# Mutating a nanobody against a Micrococcales cyclophilin-like fold protein

The target is a cyclophilin-like fold protein from Micrococcales, possibly a single domain of it: MRIQLTVNGAELTGTLGEGAAARDFAALLPLTVELADFHGRERVADLPRPLDLAGEPASTTAQPGDIAHYATWDNMALFYGNQHHAAGLVRLVRLVRLGRLDDPAARVLADLPESATAIVELAD

The starting nanobody, numbered sequentially rather than by an antibody scheme: QLQLVESGGGLVQAGGSMRLSCAASRNIVYYEVGWHRQAPGKQRELVAKILGKNTEYADSVKGRFTISRDNTKNTVYLQMNSLKVEDTAVYYCAAVLFGSDTWYWGQGTQVTVSS

A model of the two together, with the target as the first chain:
């Protein structure tokens, strides 16, 4: 399933996965969200409700370009760096991969201002 | 930096209930916040912790204590029910930003459970 993200004058495209969380995320679209920088590795924005996690793995690790969901805070995360691993916090944090953004999304995300409005929608 | 202030401690009879509060000086949405306790002559131990909506408890308090948070008040609570004499300790609030190694500690509040 293809998606489009419009932010700061840039148009980014990507593909959502086939898992329950990705399908449930697609059901929320279109979304207008406020992306905020988080640790210099990802941009995060709140989701309006929790996602369906049926059949999703307990947690995963994200890489640049990944579209992910922190079930811990019910947000979306767009990675432009590698996720930080805090060994003592693994049990309390849950990250679920939703999909990936196409190149050059990681560079565009890294260059955004600290806060930016984004529109996320299904694409044809 | 982050400042943490505990309140709500005091004297309570065994079987009673008490609620501790930990007020933070700034937004703590992305902080792991926990309650630790230290009884006389014992090492400090984790009692409960919360990150976002996820919680973890020490075995000795499961089913009796509940940690919760109110992010609009930058406050974390510890509801303590069915208190026992062995719960007597100084209770400390501690916090760390997710992805960081810097811990912040409150000054502690005394909880005394009498029989």
């Amino acid at each position: 399933m293809r998606i489009q993200l419009t932010v700061n004058g840039a148009e980014l495209t990507g593909t959502l996965g086939e898992g329950a969380a990705a399908r449930d995320f697609a059901a929320l679209l279109p979304l207008t969200v406020e992306l905020a920088d988080f640790h210099g590795r990802e941009r995060v924005a709140d989701l309006p409700r929790p996602l369906d996690l049926a059949g999703e793995p307990a947690s995963t690790t994200a890489q640049p370009g990944d579209i992910a969901h922190y079930a811990t805070w019910d947000n979306m995360a767009l990675f432009y760096g590698n996720q930080h691993h805090a060994a003592g916090l693994v049990r309390l944090v849950r990250l679920v991969r939703l999909g990936r953004l196409d190149d050059p999304a990681a560079r565009v995300l890294a260059d955004l201002p600290e806060s930016a409005t984004a529109i996320v929608e299904l694409a044809d | 930096q982050l400042q943490l202030v505990e309140s709500g401690g005091g004297l309570v009879q065994a079987g009673g209930s008490m609620r501790l509060s930990c007020a933070a000086s700034r937004n703590i949405v992305y902080y792991e916040v926990g309650w630790h306790r230290q009884a006389p002559g014992k090492q400090r131990e984790l009692v409960a912790k919360i990150l976002g909506k996820n919680t973890e408890y020490a075995d000795s308090v499961k089913g009796r204590f509940t940690i919760s948070r109110d992010n609009t008040k930058n406050t974390v609570y510890l509801q303590m029910n069915s208190l026992k004499v062995e719960d007597t300790a100084v209770y400390y609030c501690a916090a760390v930003l997710f992805g960081s190694d810097t811990w912040y500690w409150g000054q502690g509040t005394q909880v005394t459970v009498s029989s």

All structures and binding effects here are computed predictions that no experiment has checked.

## Y30R

The first candidate puts Y30R in the nanobody's CDR1 and scores far below the starting design. Tyr30 lies against the target's Phe38 and Trp73, whereas the arginine version cannot be placed reliably on the target. A flexible, charged side chain is probably a poor substitute for a ring on this aromatic patch. The starting sequence remains the working design.

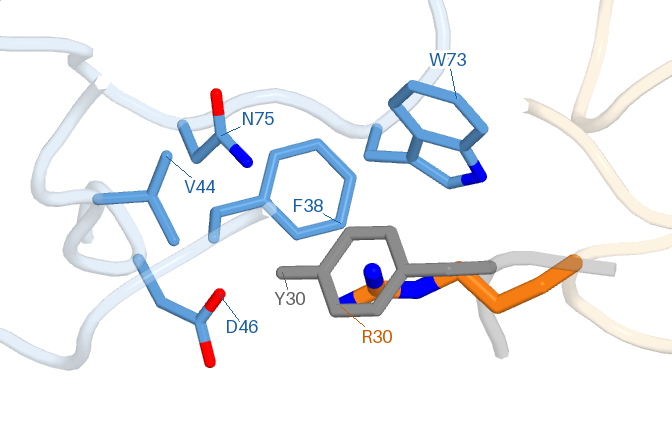
Y30R, with the old side chain in gray, the new one in orange and target residues, including Phe38 and Trp73, in blue. These views use one predicted model apiece and draw its polar contacts as dashes; some don't hold up in repeat predictions, and the text doesn't count them.

## K53D

K53D, in CDR2, brings a large predicted loss. Lys53 forms a salt bridge with target Asp74 and a backbone-to-backbone hydrogen bond with Thr72. Aspartate would set one negative charge beside another, which may be why no convincing complex emerges. The lysine stays.

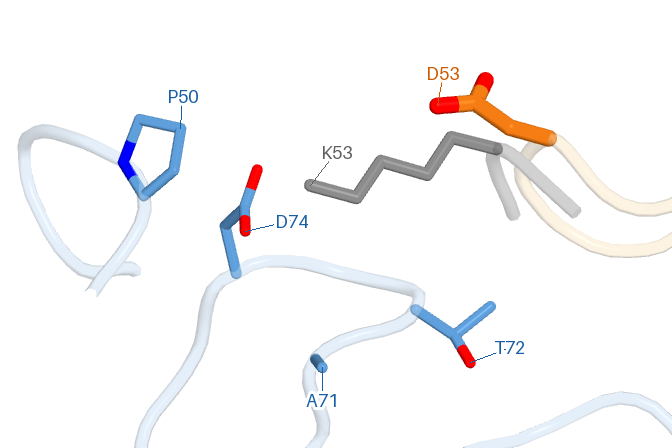
K53D beside target Ala71, Thr72 and Asp74.

## N54F

With N54F, next along CDR2, predicted affinity rises. Asn54 touches target Leu92 and hydrogen-bonds to its backbone. Phenylalanine gives up that bond but spreads across Ala71, Thr72, Leu92 and Arg94, and the broader packing plausibly more than compensates. In CDR3, Phe98 gains contact with target His85, while Gly99 loses its backbone hydrogen bond to target His84. N54F joins the working design.

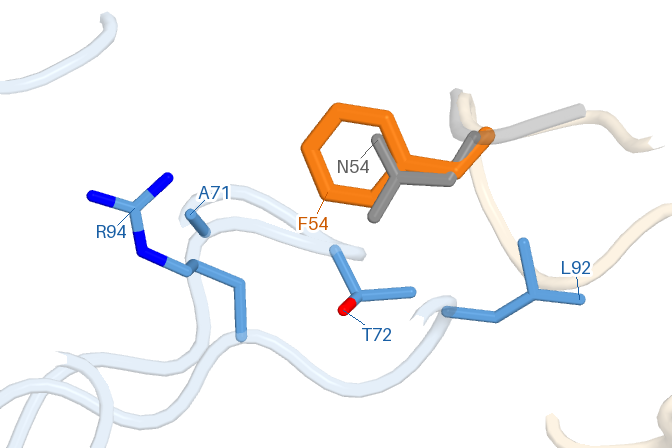
N54F among target Ala71, Thr72, Leu92 and Arg94.

## S100G

The CDR3 mutation S100G scores about level with the working design. Neither serine nor glycine makes a lasting contact with the target here, so removing the small side chain appears to cost little and add little. Ser100 is retained.

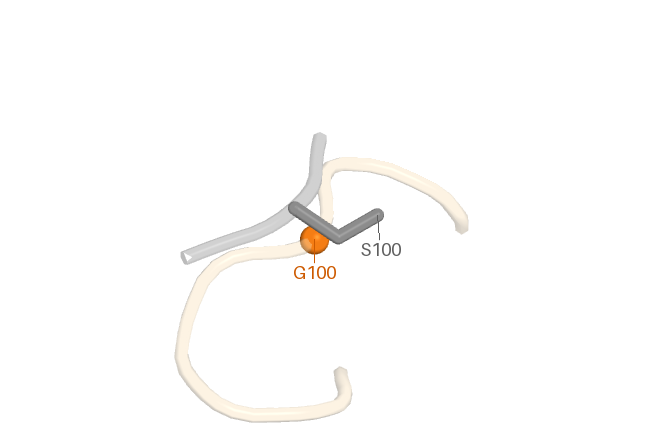
S100G, with no target residue near enough to draw.

## K53V and E56Y

This candidate pairs K53V with E56Y in CDR2, and it underperforms badly in silico. Each mutation removes a salt bridge: Lys53 pairs with target Asp74, and Glu56 with target Arg91. With neutral residues in their place, the modeled binding mode is unreliable. Lost charge pairing is a reasonable explanation, though the blame cannot be divided between the mutations. Neither is kept.

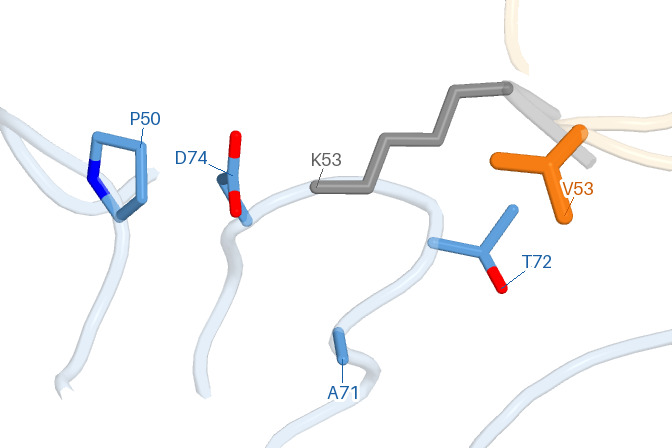
K53V near target Pro50, Thr72 and Asp74.

## W103R

W103R, toward the end of CDR3, is expected to help. Trp103 has no stable contact with the target, and arginine only grazes target Leu89, so direct packing explains little.

The larger changes lie elsewhere. Nanobody Glu32 now meets target Val90 and hydrogen-bonds to the backbone of Arg91 and Leu92, while nanobody Glu56 loses its salt bridge to Arg91. The mutation may act indirectly, by changing how the nanobody sits against this loop. It is carried forward with N54F.

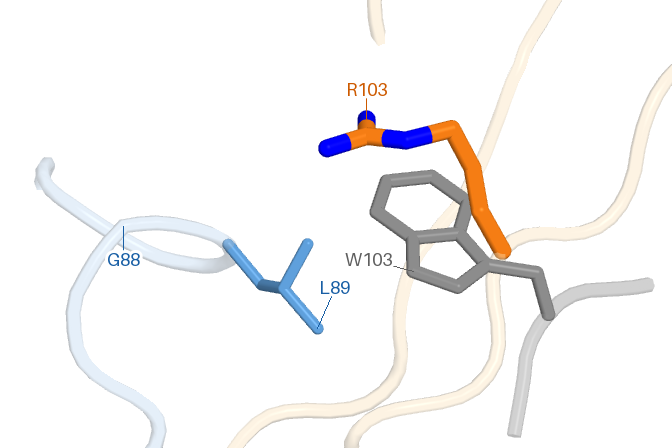
W103R next to target Gly88 and Leu89.

## F54Q

Predicted affinity falls sharply with F54Q in CDR2. Glutamine still reaches target Thr72 and Leu92 but misses Ala71 and Arg94. Farther away, nanobody Glu32 loses its bond to the target's Arg91 backbone, and nanobody Val96 and Phe98 come off target Val90. Both amides, asparagine and glutamine, fare worse than phenylalanine, suggesting that this site rewards a broad nonpolar face. Phe54 stays.

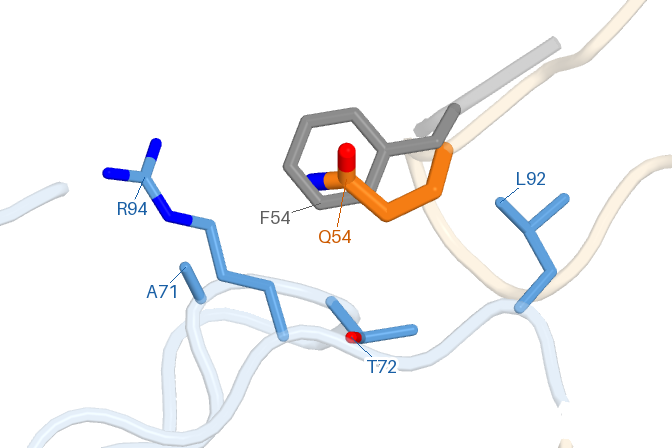
F54Q with target Ala71, Thr72, Leu92 and Arg94.

## F98I

F98I, in CDR3, is expected to hurt considerably. Isoleucine preserves contact with target Phe38, Tyr70, Trp73 and Val93, but it lacks phenylalanine's contacts with His39 and Val90 and the backbone hydrogen bond to His39. Nanobody Glu32 and Val96 also part from Val90. A shorter, branched side chain seems unable to fill this largely aromatic site, so the mutation is dropped.

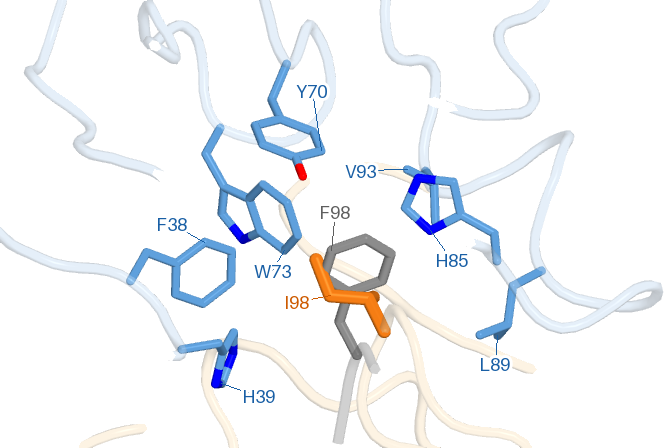
F98I surrounded by target residues including Phe38, His39, Tyr70 and Trp73.

## V29T

V29T leaves predicted affinity essentially unchanged. This CDR1 residue hydrogen-bonds to target Trp73 through its backbone, and threonine does the same. Since the bond does not use the side chain and the two residues are similar in shape, a neutral result makes sense. The working design keeps Val29.

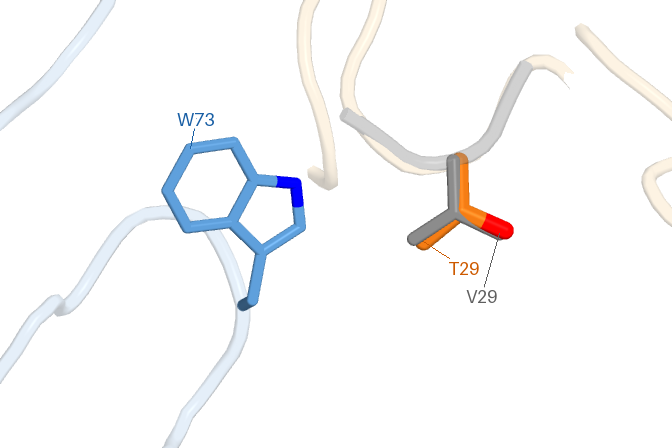
V29T alongside target Trp73.

## L51I

The candidate carrying L51I in CDR2 scores far below the working design. Both isomers contact target Thr72, Trp73, Leu92 and Val93, so their immediate partners do not explain the gap. However, nanobody Glu32 loses its hydrogen bonds to the target backbone at Arg91 and Leu92, and nanobody Val96 leaves target Val90. Branching closer to the main chain may nudge the interface out of register. Leu51 is retained.

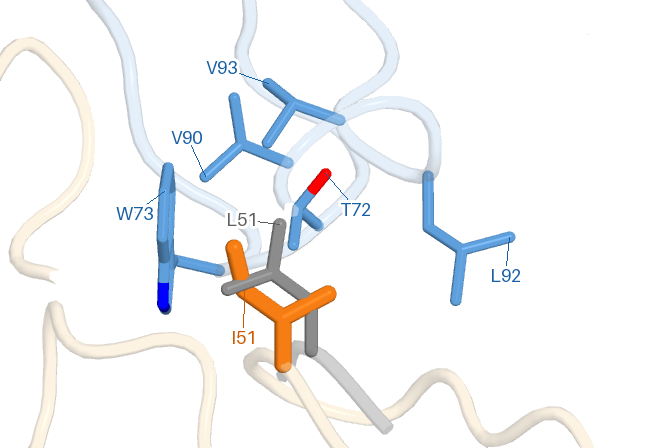
L51I facing target Thr72, Trp73, Leu92 and Val93.

## L51K

At the same position, L51K produces a large predicted loss. Leucine sits among mostly nonpolar target side chains, including Trp73, Leu92 and Val93, and with lysine the model finds no dependable arrangement of the two proteins. The likely problem is burying a charge there. The working design is unchanged.

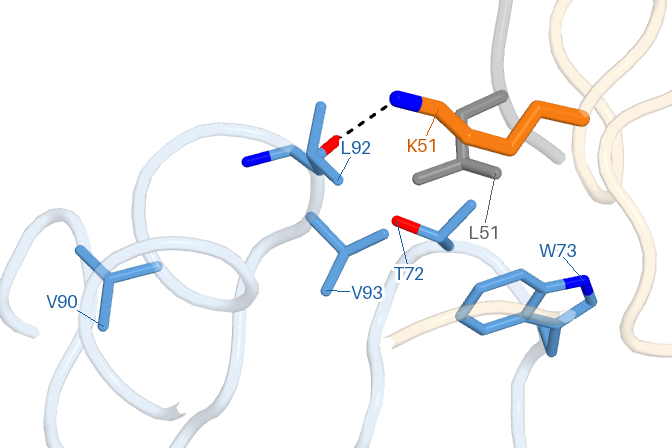
L51K with target Trp73, Val90, Leu92 and Val93.

## K49Y and F98Y

Combining K49Y in CDR2 with F98Y in CDR3 gives a candidate that outperforms the working design in silico. Lys49 touches target Leu92 but lies close to the similarly charged Arg91. Tyrosine removes that probable repulsion and rests against both residues.

Tyr98 keeps the contacts of phenylalanine, reaches target Ala87 and adds a hydrogen bond to target Tyr70. In addition, nanobody Glu32 packs against target Arg91, and the backbone of nanobody Gly99 bonds to that of Ala87. Either tyrosine could account for the predicted gain, as neither is tested alone. Both enter the working design.

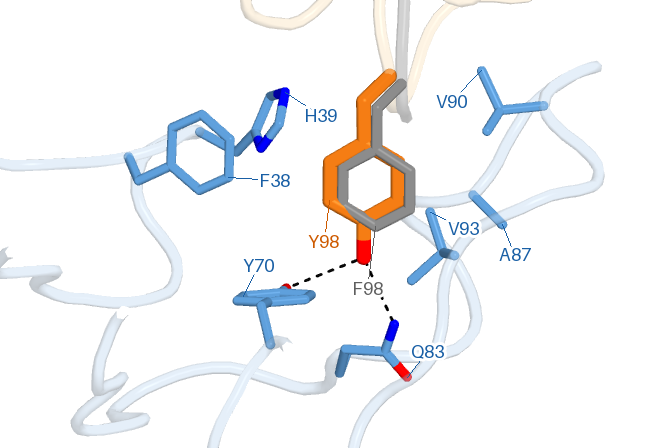
F98Y amid target residues including Phe38, His39, Tyr70 and Ala87.

## D101I

D101I, in CDR3, sends predicted affinity steeply down. Asp101 only brushes target Gly88 and Leu89, and isoleucine makes no persistent contact, so the local change hardly accounts for the size of the drop. Elsewhere, nanobody Leu97 gains contact with target His39, but Glu32 loses packing against target Arg91 and Leu92, and Tyr98 against target Ala87. Aspartate may help CDR3 hold its shape, and it stays.

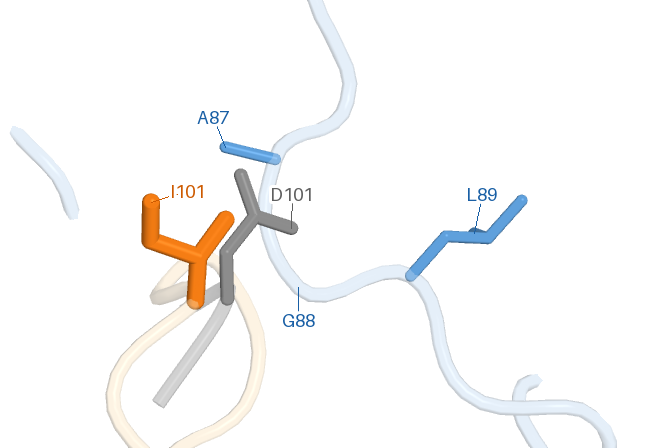
D101I near target Ala87, Gly88 and Leu89.

## K53W

The CDR2 mutation K53W is expected to hurt severely. Lysine's salt bridge and packing with target Asp74, along with its backbone bond to Thr72, give way to a complex too uncertain to interpret. Like aspartate, and like valine in the paired candidate, tryptophan lacks the positive charge that this position appears to need. Lys53 remains.

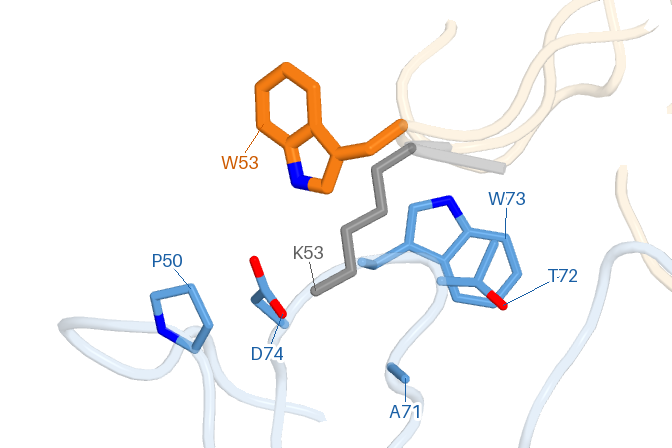
K53W beside target Thr72, Trp73 and Asp74.

## E32L

With E32L in CDR1, the candidate scores below the working design. Glu32 lies along target Val90, Arg91 and Leu92 and hydrogen-bonds to the backbone of Arg91 and Leu92. A leucine side chain cannot make such bonds and only skims Leu92.

Nanobody Glu56 recovers its salt bridge to target Arg91, but Tyr49 loses contact with that arginine, and Val96 with target Leu89 and Val90. The restored charge pair apparently falls short of compensating, and E32L is set aside.

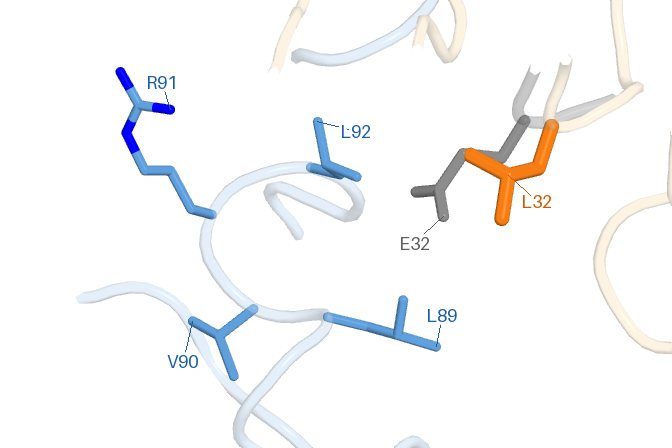
E32L along target Leu89, Val90, Arg91 and Leu92.

## L51Q

A large predicted loss follows from L51Q in CDR2. Glutamine holds on to target Thr72, Trp73 and Leu92 but not Val93. Nanobody Glu32 also loses its bond to the target's Arg91 backbone and its packing against Leu92, while nanobody Val96 separates from target Val90. Together with the isoleucine and lysine results, this suggests that the site depends on leucine's shape as well as its hydrophobicity. Leu51 is kept.

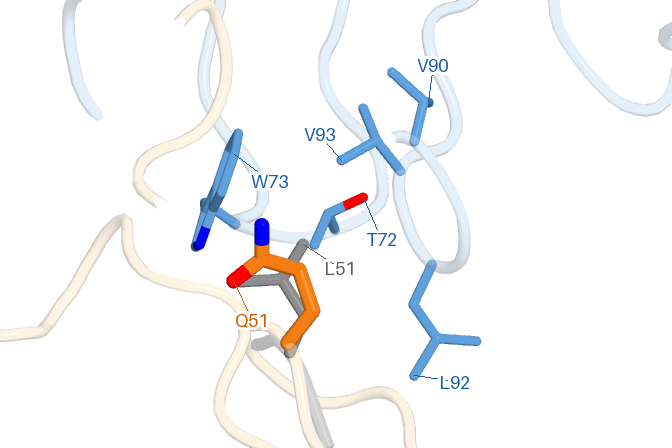
L51Q among target Thr72, Trp73, Leu92 and Val93.

## E32M

E32M, in CDR1, underperforms by a wide margin in silico. Methionine touches target Leu89 in place of glutamate's contacts from Val90 to Leu92. On the nanobody side, Tyr49, Leu51 and Val96 also lose contact with target Arg91, Val93 and Leu89, respectively. Branched and unbranched nonpolar replacements both do worse, which points to the value of glutamate's hydrogen bonds. Glu32 stays.

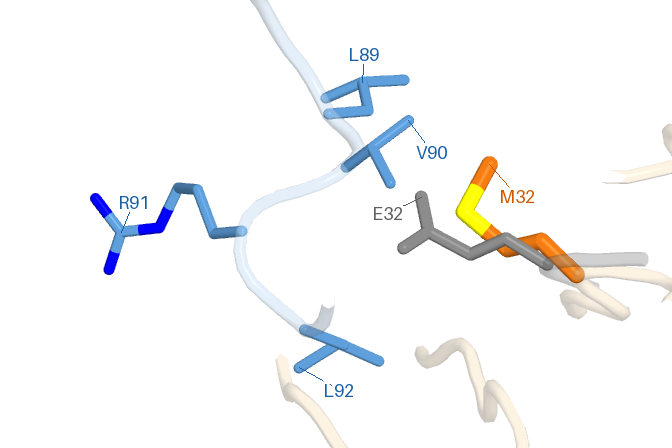
E32M next to target Leu89, Val90, Arg91 and Leu92.

## S100G in the updated working design

Repeated in the current working design, S100G again scores about the same. Ser100 now has a backbone-to-backbone hydrogen bond with target Leu89, whereas glycine makes only glancing contact with Ala86 and Leu89. Nanobody Tyr98 and Gly99 lose their links to target Ala87, and nanobody Arg103 comes off Leu89. The contacts do not explain why these losses cost so little. The mutation is not adopted.

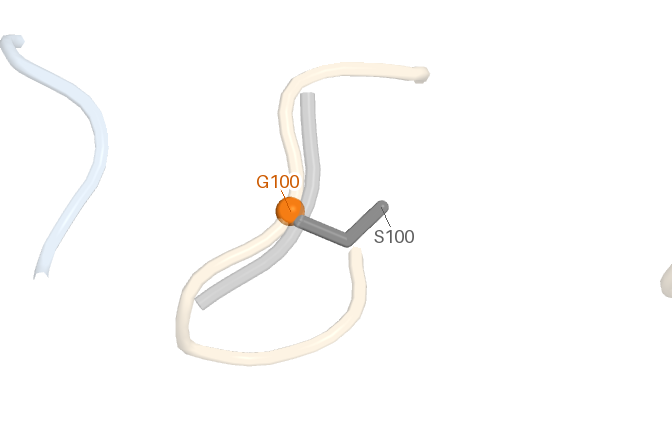
The S100G site, where no target residue lies close enough to be shown.

## The final design and what the predictions favor

The best design overall carries K49Y, N54F, F98Y and W103R. It scores far above the starting nanobody, and its interface is modeled with confidence.

Its sequence is: QLQLVESGGGLVQAGGSMRLSCAASRNIVYYEVGWHRQAPGKQRELVAYILGKFTEYADSVKGRFTISRDNTKNTVYLQMNSLKVEDTAVYYCAAVLYGSDTRYWGQGTQVTVSS

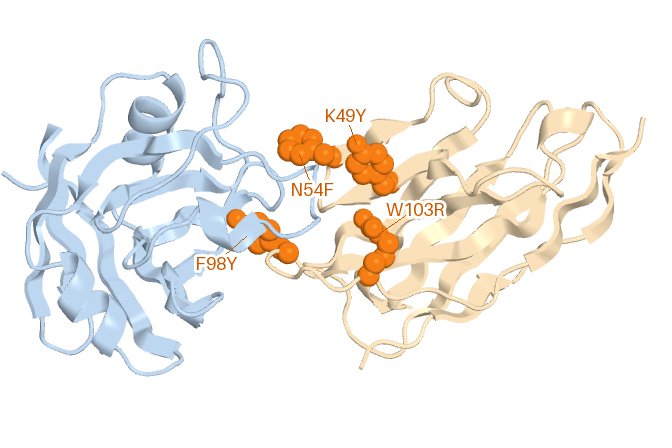
The whole final complex, with the target in pale blue, the nanobody in pale orange and the side chains that differ from the start as orange spheres.

On the target's aromatic patch around Phe38, Tyr70 and Trp73, the predictions favor rings at nanobody positions 30 and 98. Tyrosine suits both, although its edge over phenylalanine at 98 is seen only together with K49Y.

In CDR2, they favor leucine specifically at 51, against target Trp73, Leu92 and Val93, and a positively charged lysine at 53, opposite target Asp74. Position 54 does best with a broad aromatic face spanning target Ala71, Thr72, Leu92 and Arg94. A neutral tyrosine at 49 fits beside target Arg91.

The target loop from Ala87 to Leu92 offers backbone hydrogen bonds, and glutamate at nanobody position 32 is the favored partner at Arg91 and Leu92. In CDR3, the predictions also prefer Asp101 and Arg103, perhaps for indirect reasons, while positions 29 and 100 tolerate the small changes tried.

The changes to avoid, by these predictions, are losing the ring at 30, 54 or 98, removing the positive charge at 53, making 32 or 101 nonpolar, and replacing Leu51, even with isoleucine.